# A nanobody on the 103–138 face of a Bacillaceae lipoprotein

Our target is a lipoprotein from Bacillaceae, and the sequence here may be one domain of it. The binder is a nanobody, a single antibody domain that makes contact mainly through three loops, CDR1, CDR2 and CDR3. Numbering runs sequentially along each chain, so it does not follow antibody schemes.

Target sequence: MNKHVVFILIVTFFMFCGCTKKEIYRYEGEPLEIAVAGDKKLPRFQNIVYDYVALADLDQSDTRYDALIITRSAFPEADQDKYVPFFQSVKYPVFFYGADDFKYFAFTVEGMTIDMAKYENSPYVQGFKNLDDGTRIGWGFELPNDEKEKVDEKEMLLRIFNAINSNND

Starting nanobody: QVQLVESGGGLVQAGGSLRLSCVVSGSDLIIDMMGWYRQAPGKQRELVAAILSDDRTYYVDSVKGRFTISKDNAKKTVYLQMNSLKPEDTADYFCNLISADPFGLTVWGQGTQVTVSS

Modelled complex:
């Protein structure tokens, strides 16, 4: 009788403590596979698979990915002119995460650089998708204009996922 | 809807000058950058000069001190003053603009030919 009571209490304690260690956030859209270029580890979501890859290994026509997210550590690489043809032709949406002090045309126009595209108050996330008719659609996700608010990475990523889903058709 | 029309190209002797003009027409845009590019036969198109919305200017090294980019906002026009022209400046010259609204819109003109003879 005493061994069974002790065992039950121990099991209950471990289950309670273990449930709080890892956060996987809710996401109720279509499953997405997302390439990520850069060192930042993004918050985990249900139905979201991140594939952390070198930018140089990406193919503009790869059907495996629903989108590309580029984080700050990869911005200097992405700014090289050799990547301009990739950004001009990539078939899946591209998002620049943490791009709040320049405009993304630094990456999509030959000869342009981040220094030339410097701009105060750019959207924290900037994204685009090349359309079949040769035009682009774009996204800008602003930080709140309240100086006391932190970047809510969960909220920013949910906005990215919703943008991807709205344009997968 | 937005169009760029270049003018002012032509044939000029080495050491001469030309002034290129690029007129913007169409809907209202917030213009982040206007630039001049050139493409010589058998070569890739290269940035020659750019002027940003805050009036910063950039030049490729081969034209510094000889070329000047400027703008007239009232006329919606960007200019390239080209002095001390060399045969190596012979190319098609293209105006472009970049507007972040809608993100990364790039518009190109049809080009104007500059030929510099020795």
């Amino acid at each position: 009788m005493n061994k069974h009571v002790v065992f039950i209490l121990i099991v209950t304690f471990f289950m309670f403590c273990g449930c709080t260690k890892k956060e996987i956030y809710r996401y109720e859209g279509e499953p997405l596979e997302i390439a990520v270029a850069g060192d930042k580890k993004l918050p985990r979501f249900q139905n979201i698979v991140y594939d952390y890859v070198a930018l140089a290994d990406l193919d503009q026509s790869d059907t495996r990915y629903d989108a590309l997210i580029i984080t700050r550590s990869a911005f200097p690489e992405a700014d090289q002119d050799k990547y301009v043809p990739f950004f001009q032709s990539v078939k899946y949406p591209v998002f620049f995460y943490g791009a709040d002090d320049f405009k993304y045309f630094a990456f999509t126009v030959e000869g342009m650089t981040i220094d030339m595209a410097k701009y105060e108050n750019s959207p924290y996330v900037q994204g685009f998708k090349n359309l079949d008719d040769g035009t682009r659609i774009g996204w800008g996700f602003e930080l709140p204009n309240d100086e006391k608010e932190k970047v809510d990475e969960k909220e920013m990523l949910l906005r990215i996922f919703n943008a991807i889903n709205s344009n997968n058709d | 809807q937005v169009q760029l029309v270049e003018s002012g190209g032509g044939l000029v002797q080495a050491g001469g000058s030309l002034r290129l003009s690029c007129v913007v027409s169409g809907s209202d845009l917030i213009i982040d950058m206007m630039g001049w590019y050139r493409q010589a036969p058998g070569k890739q198109r290269e940035l020659v000069a750019a002027i940003l919305s805050d009036d910063r200017t950039y030049y490729v090294d081969s034209v510094k001190g000889r070329f000047t980019i400027s703008k007239d906002n009232a006329k919606k026009t960007v200019y390239l003053q080209m002095n001390s022209l060399k045969p190596e400046d012979t190319a098609d010259y293209f105006c472009n603009l970049i507007s972040a609204d809608p993100f990364g819109l790039t518009v190109w003109g049809q080009g104007t030919q500059v030929t510099v003879s020795s």

Everything here is computed, not measured: models generated the interfaces, and predicted binding was scored from them.

## The site

The target's surface here has two characters. One is greasy, with F105, V109, M112 and M116 on helices and a nearby loop, and charged K103 and E110 close by. The other is a strand, G134 to G138, whose backbone offers hydrogen bonds.

In the starting model, the binder's CDR1 places D32 against target K103 and F105, with a salt bridge to K103, and M33 against M112. In CDR2, L52 and Y58 touch M116, while the R56 side chain hydrogen-bonds to the backbone of D115. In CDR3, I98 sits on F105 and V109, and the backbone of G104 hydrogen-bonds to R136. Framework residues help too: Y37 meets E110, and L47 covers G111 and M112.

Each mutant below carries one substitution and is compared with the template, the best design so far.

## I98V

We start in CDR3 with I98V, which is predicted to be harmless, neither gaining nor losing noticeably. The template's I98 lies against target F105 and V109, and V98 keeps both contacts. Valine is slightly smaller but just as greasy, which probably explains why the change is tolerated. The template stays as it is.

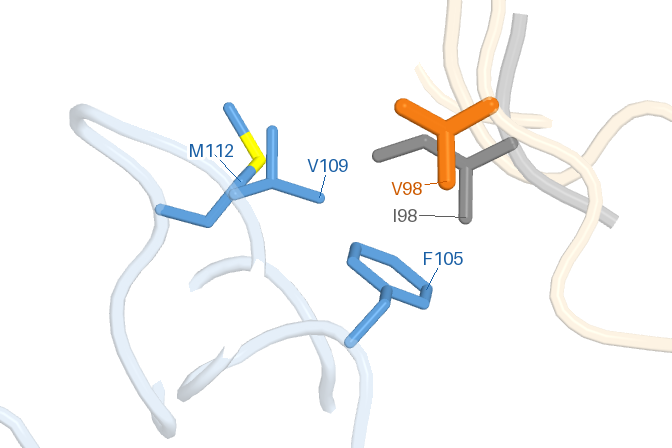
Close-up of I98V, with the old side chain in gray, the new one in orange, and target residues F105, V109 and M112 in blue. The close-ups each come from a single predicted structure, whose polar contacts are dashed; the text goes by what most predictions agree on, which may be fewer bonds.

## I98M

The same position takes methionine in I98M, and this mutant is expected to be a much weaker binder. The model does not settle on a reliable placement, so there are no new contacts to read. Methionine is greasy too, so polarity is not the issue; its longer, unbranched shape may suit the space beside F105 and V109 poorly. The template is kept.

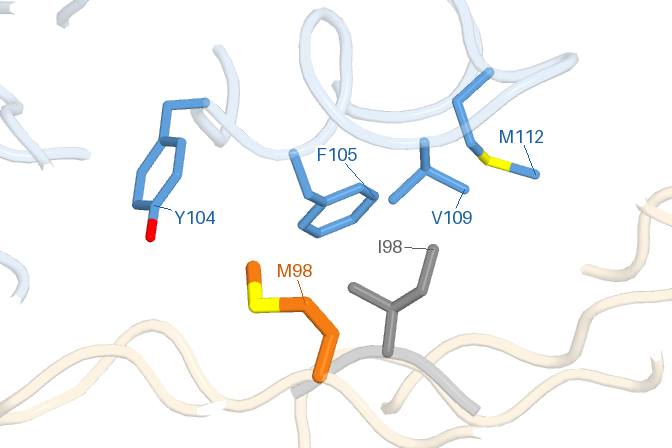
Close-up of I98M, with target residues Y104, F105, V109 and M112.

## M33L

In CDR1, M33L is about as good a predicted binder as the template. M33 rests on target M112; L33 keeps that contact and also reaches F105. One greasy side chain replaces another, and the extra contact brings no clear gain. The template does not change.

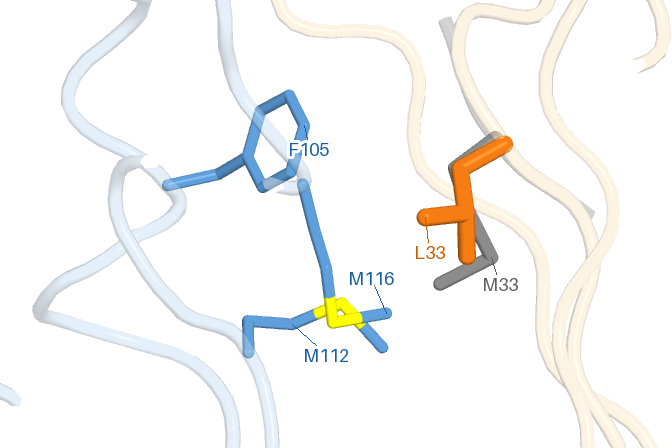
Close-up of M33L, with target residues F105, M112 and M116.

## D32I

Next door, D32I is disfavored by the calculation. I32 still touches K103 and F105, but it cannot form the salt bridge that D32 makes with K103. The whole pose also shifts. Binder Y37 loses its hydrogen bond to the backbone of E110, and L47 leaves G111 and M112, while M33, S53 and Y58 pick up new contacts with V109, Y119 and M112. The lost charge pairing may contribute, but with so much moving, it cannot be singled out. The template carries on.

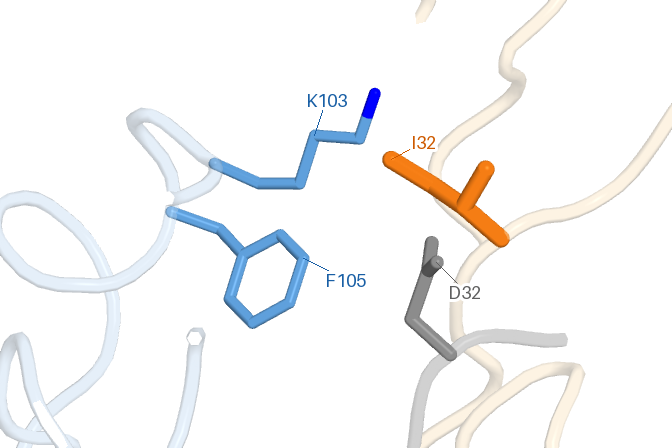
Close-up of D32I, with target residues K103 and F105.

## G104A

Back in CDR3, G104A is a poorer predicted binder. The binder's G104 gives a backbone hydrogen bond to target R136. In the mutant that bond is gone, and A104 instead rests against the target's Y104. The likely reason is that even one added methyl group is unwelcome where the backbone itself makes the contact. The template stands.

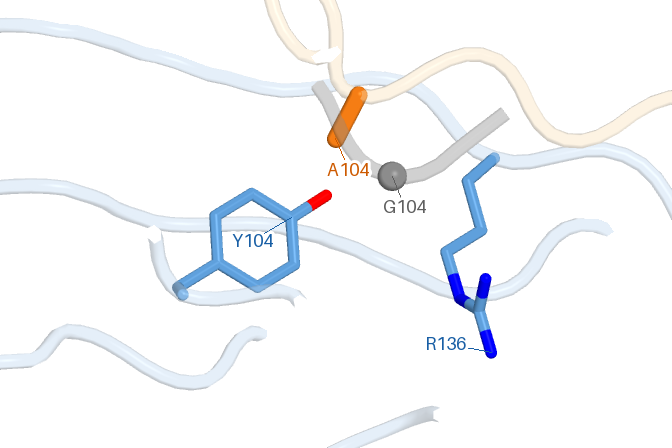
Close-up of G104A, with target residues Y104 and R136.

## R56P

In CDR2, R56P is expected to hurt badly. The R56 side chain hydrogen-bonds to the backbone of target D115; P56 makes no lasting contact with the target, and L47 loses M112 as well. Proline's side chain has no polar group to replace the hydrogen bond, which is a plausible reason for the large drop. We keep the template.

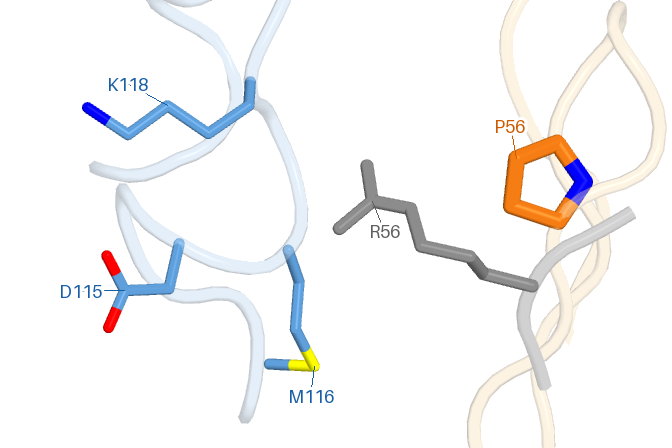
Close-up of R56P, with target residues D115, M116 and K118.

## D32A

We return to CDR1 with D32A, another mutant expected to be a weaker binder. The small A32 gives up both K103 and F105, salt bridge included, and makes only a backbone hydrogen bond to target Y119. Elsewhere, Y37 gains V109 while L47 loses M112. Alanine offers neither charge nor much greasy surface, so little is left to make up for the aspartate. The template remains.

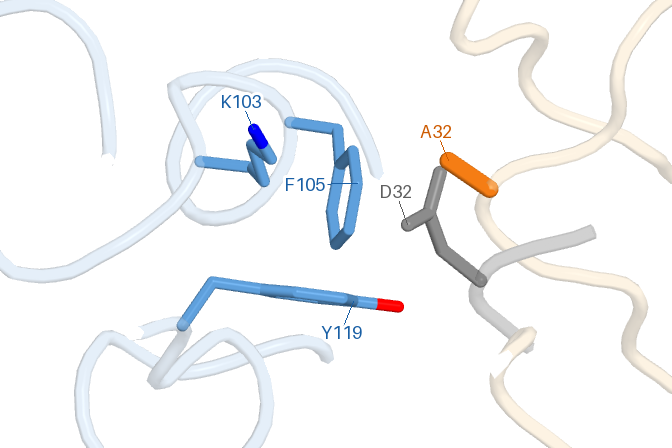
Close-up of D32A, with target residues K103, F105 and Y119.

## P102L

Now a residue that has no steady contact with the target at all: P102, in CDR3. P102L is favored by the calculation, a plain improvement, and it becomes the new template. Yet L102 itself only grazes R136. The visible gains belong to its neighbors: F103 now lies against R136 and I137, and L105 against T135. The benefit therefore looks indirect, perhaps because replacing rigid proline lets the loop settle differently on the strand.

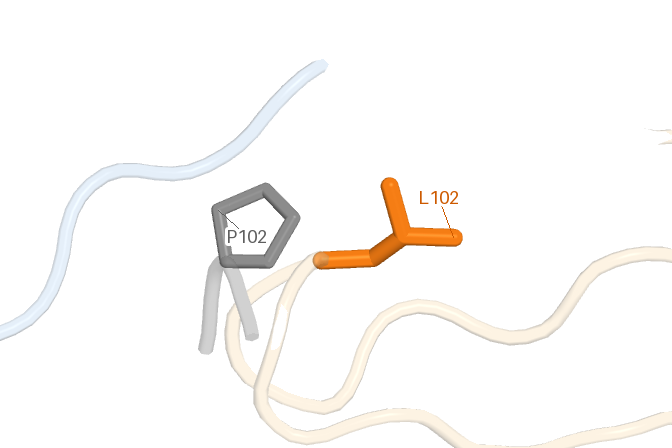
Close-up of P102L, with the old binder laid onto the new pose and no target residue close enough to be drawn.

## D32L

On this new template we revisit CDR1. D32L is predicted to make no real difference. The salt bridge to K103 disappears, and L32 touches F105 instead. A greasy contact may compensate for the lost charge pairing here. This complicates the earlier story: isoleucine and alanine score worse at this position, but they were tried on the previous template, so the comparison is not clean. What we can say is that losing the salt bridge is not always costly. The template, with D32, is retained.

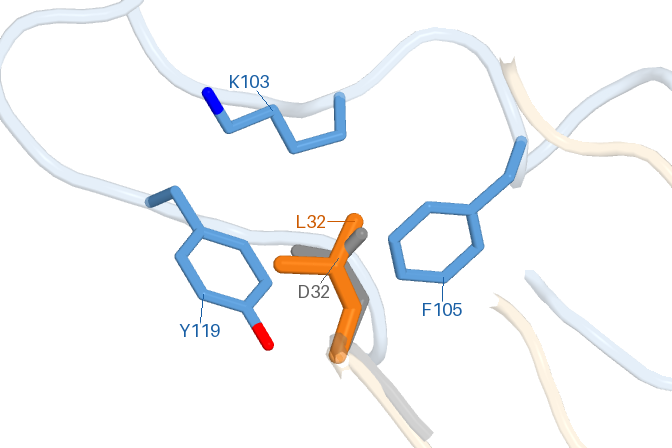
Close-up of D32L, with target residues K103, F105 and Y119.

## F103L

In CDR3, F103L comes out level with the template. F103 lies against target R136, I137 and G138, and its backbone hydrogen-bonds to Y104 and R136. L103 keeps every one of these contacts. The backbone bonds do not depend on the side chain's identity, and leucine is greasy enough to cover the same surface. The template is unchanged.

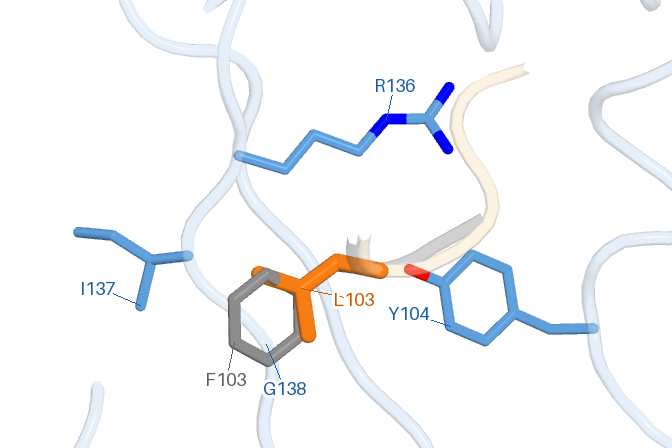
Close-up of F103L, with target residues Y104, R136, I137 and G138.

## L105R

Two residues along, L105R is predicted to be harmful. The listed contacts do not show why, because R105 touches T135 and R136 just as L105 does. Charge offers a possible reason: the substitution sets a positive side chain beside the target's own positive R136, and like charges repel. The template holds.

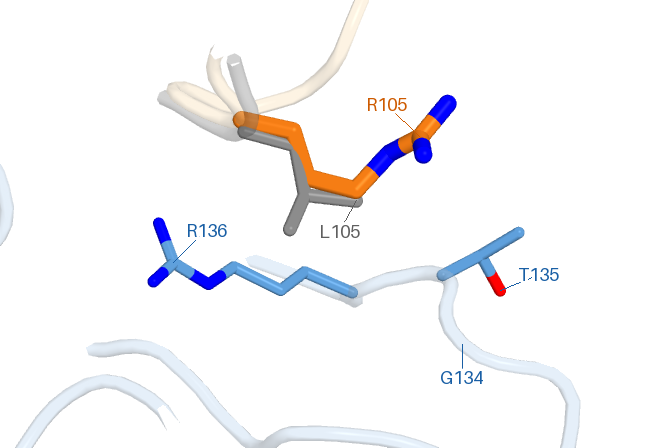
Close-up of L105R, with target residues G134, T135 and R136.

## F103Y

We go back to position 103 with F103Y, and the calculation again sees no meaningful change. Y103 keeps the contacts with R136, I137 and G138 and the backbone hydrogen bonds to Y104 and R136. The added hydroxyl makes no new contact, so it seems neither to earn anything nor to get in the way. The template stays put.

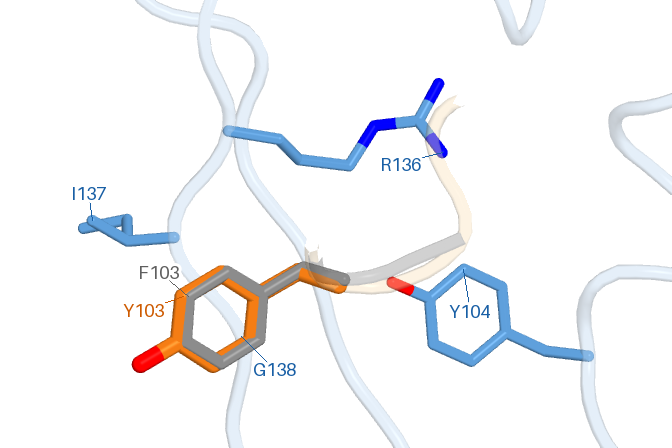
Close-up of F103Y, with target residues Y104, R136, I137 and G138.

## L52F

In CDR2, L52F is expected to help, again a plain step up, and it becomes the new template. L52 only brushes target M116. F52 lies against F105, M112 and M116 together. The larger aromatic side chain probably covers more of this greasy patch than leucine can.

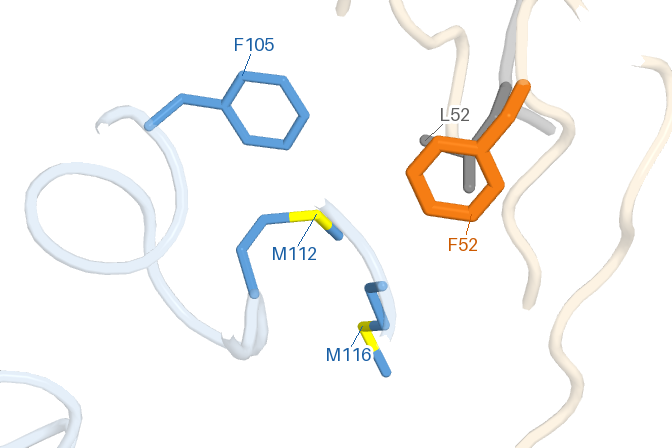
Close-up of L52F, with target residues F105, M112 and M116.

## R56Y

With F52 in place, we test R56 again. R56Y is expected to be a far weaker binder. In this template the R56 side chain hydrogen-bonds to the backbone of M116, and Y56 finds no stable partner on the target. L47 also loses M116, and I98 loses M112. Tyrosine is polar at its tip, yet in this model it does not replace arginine's hydrogen bond. The template survives.

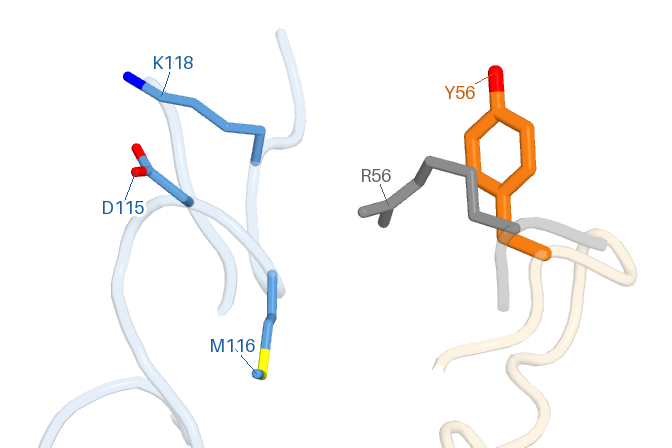
Close-up of R56Y, with target residues D115, M116 and K118.

## R56I

Last, R56I, which is also strongly disfavored. I56 makes no steady contact with the target, the hydrogen bond to the M116 backbone is lost, and L47 again leaves M116. Isoleucine is greasy and cannot form that bond through its side chain. Proline, tyrosine and isoleucine thus share one feature: each loses arginine's hydrogen bond. The template is not replaced.

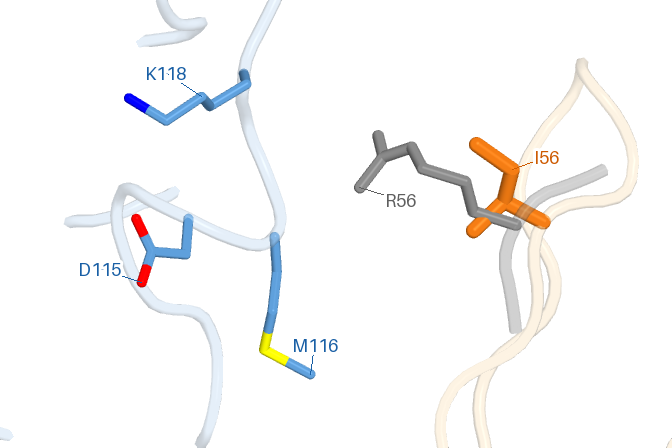
Close-up of R56I, with target residues D115, M116 and K118.

## The final design

The best design carries two substitutions, P102L and L52F, and is predicted to be a far stronger binder than the start.

Final nanobody: QVQLVESGGGLVQAGGSLRLSCVVSGSDLIIDMMGWYRQAPGKQRELVAAIFSDDRTYYVDSVKGRFTISKDNAKKTVYLQMNSLKPEDTADYFCNLISADLFGLTVWGQGTQVTVSS

Its modelled interface is confident. F52 covers F105, M112 and M116, R56 holds the M116 backbone, and D32 keeps its salt bridge with K103. CDR3 runs along the strand through F103, G104 and L105. Framework R45 also forms a salt bridge with target E110.

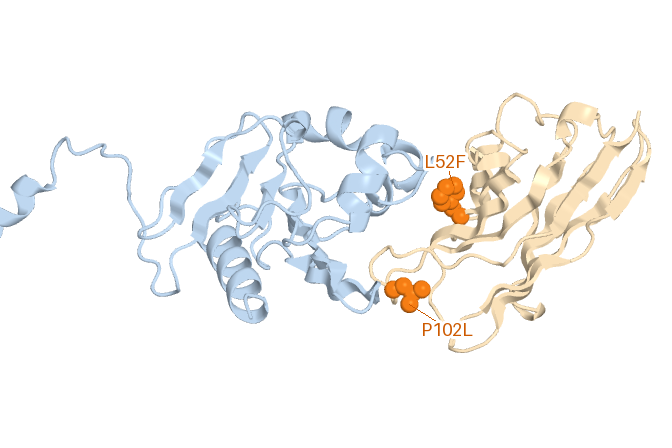
The whole final complex, with the target in pale blue, the binder in pale orange, and the side chains that differ from the start as orange spheres.

## What this target wants from a binder

For the greasy patch of F105, V109, M112 and M116, the predictions favor well-fitted hydrophobic side chains. Phenylalanine is preferred to leucine at position 52. Position 98 accepts isoleucine or valine but not methionine, and position 33 accepts methionine or leucine.

Beside that patch, keep arginine at 56. Its side-chain hydrogen bond to the target's backbone is lost in all three replacements, and all three are predicted to be much worse.

Along the strand, the predictions favor glycine at 104, where alanine costs a backbone hydrogen bond, and leucine at 105, where a positive charge near R136 is best avoided. Position 103 is forgiving: phenylalanine, leucine and tyrosine score alike. Leucine beats proline at 102, though apparently by helping its neighbors rather than by its own contact.

Position 32 calls for the most caution. Aspartate pairs with K103 and is a sound default, and leucine matches it in the one template where it was tried. Alanine and isoleucine do worse in the earlier one, so the salt bridge looks useful but not indispensable.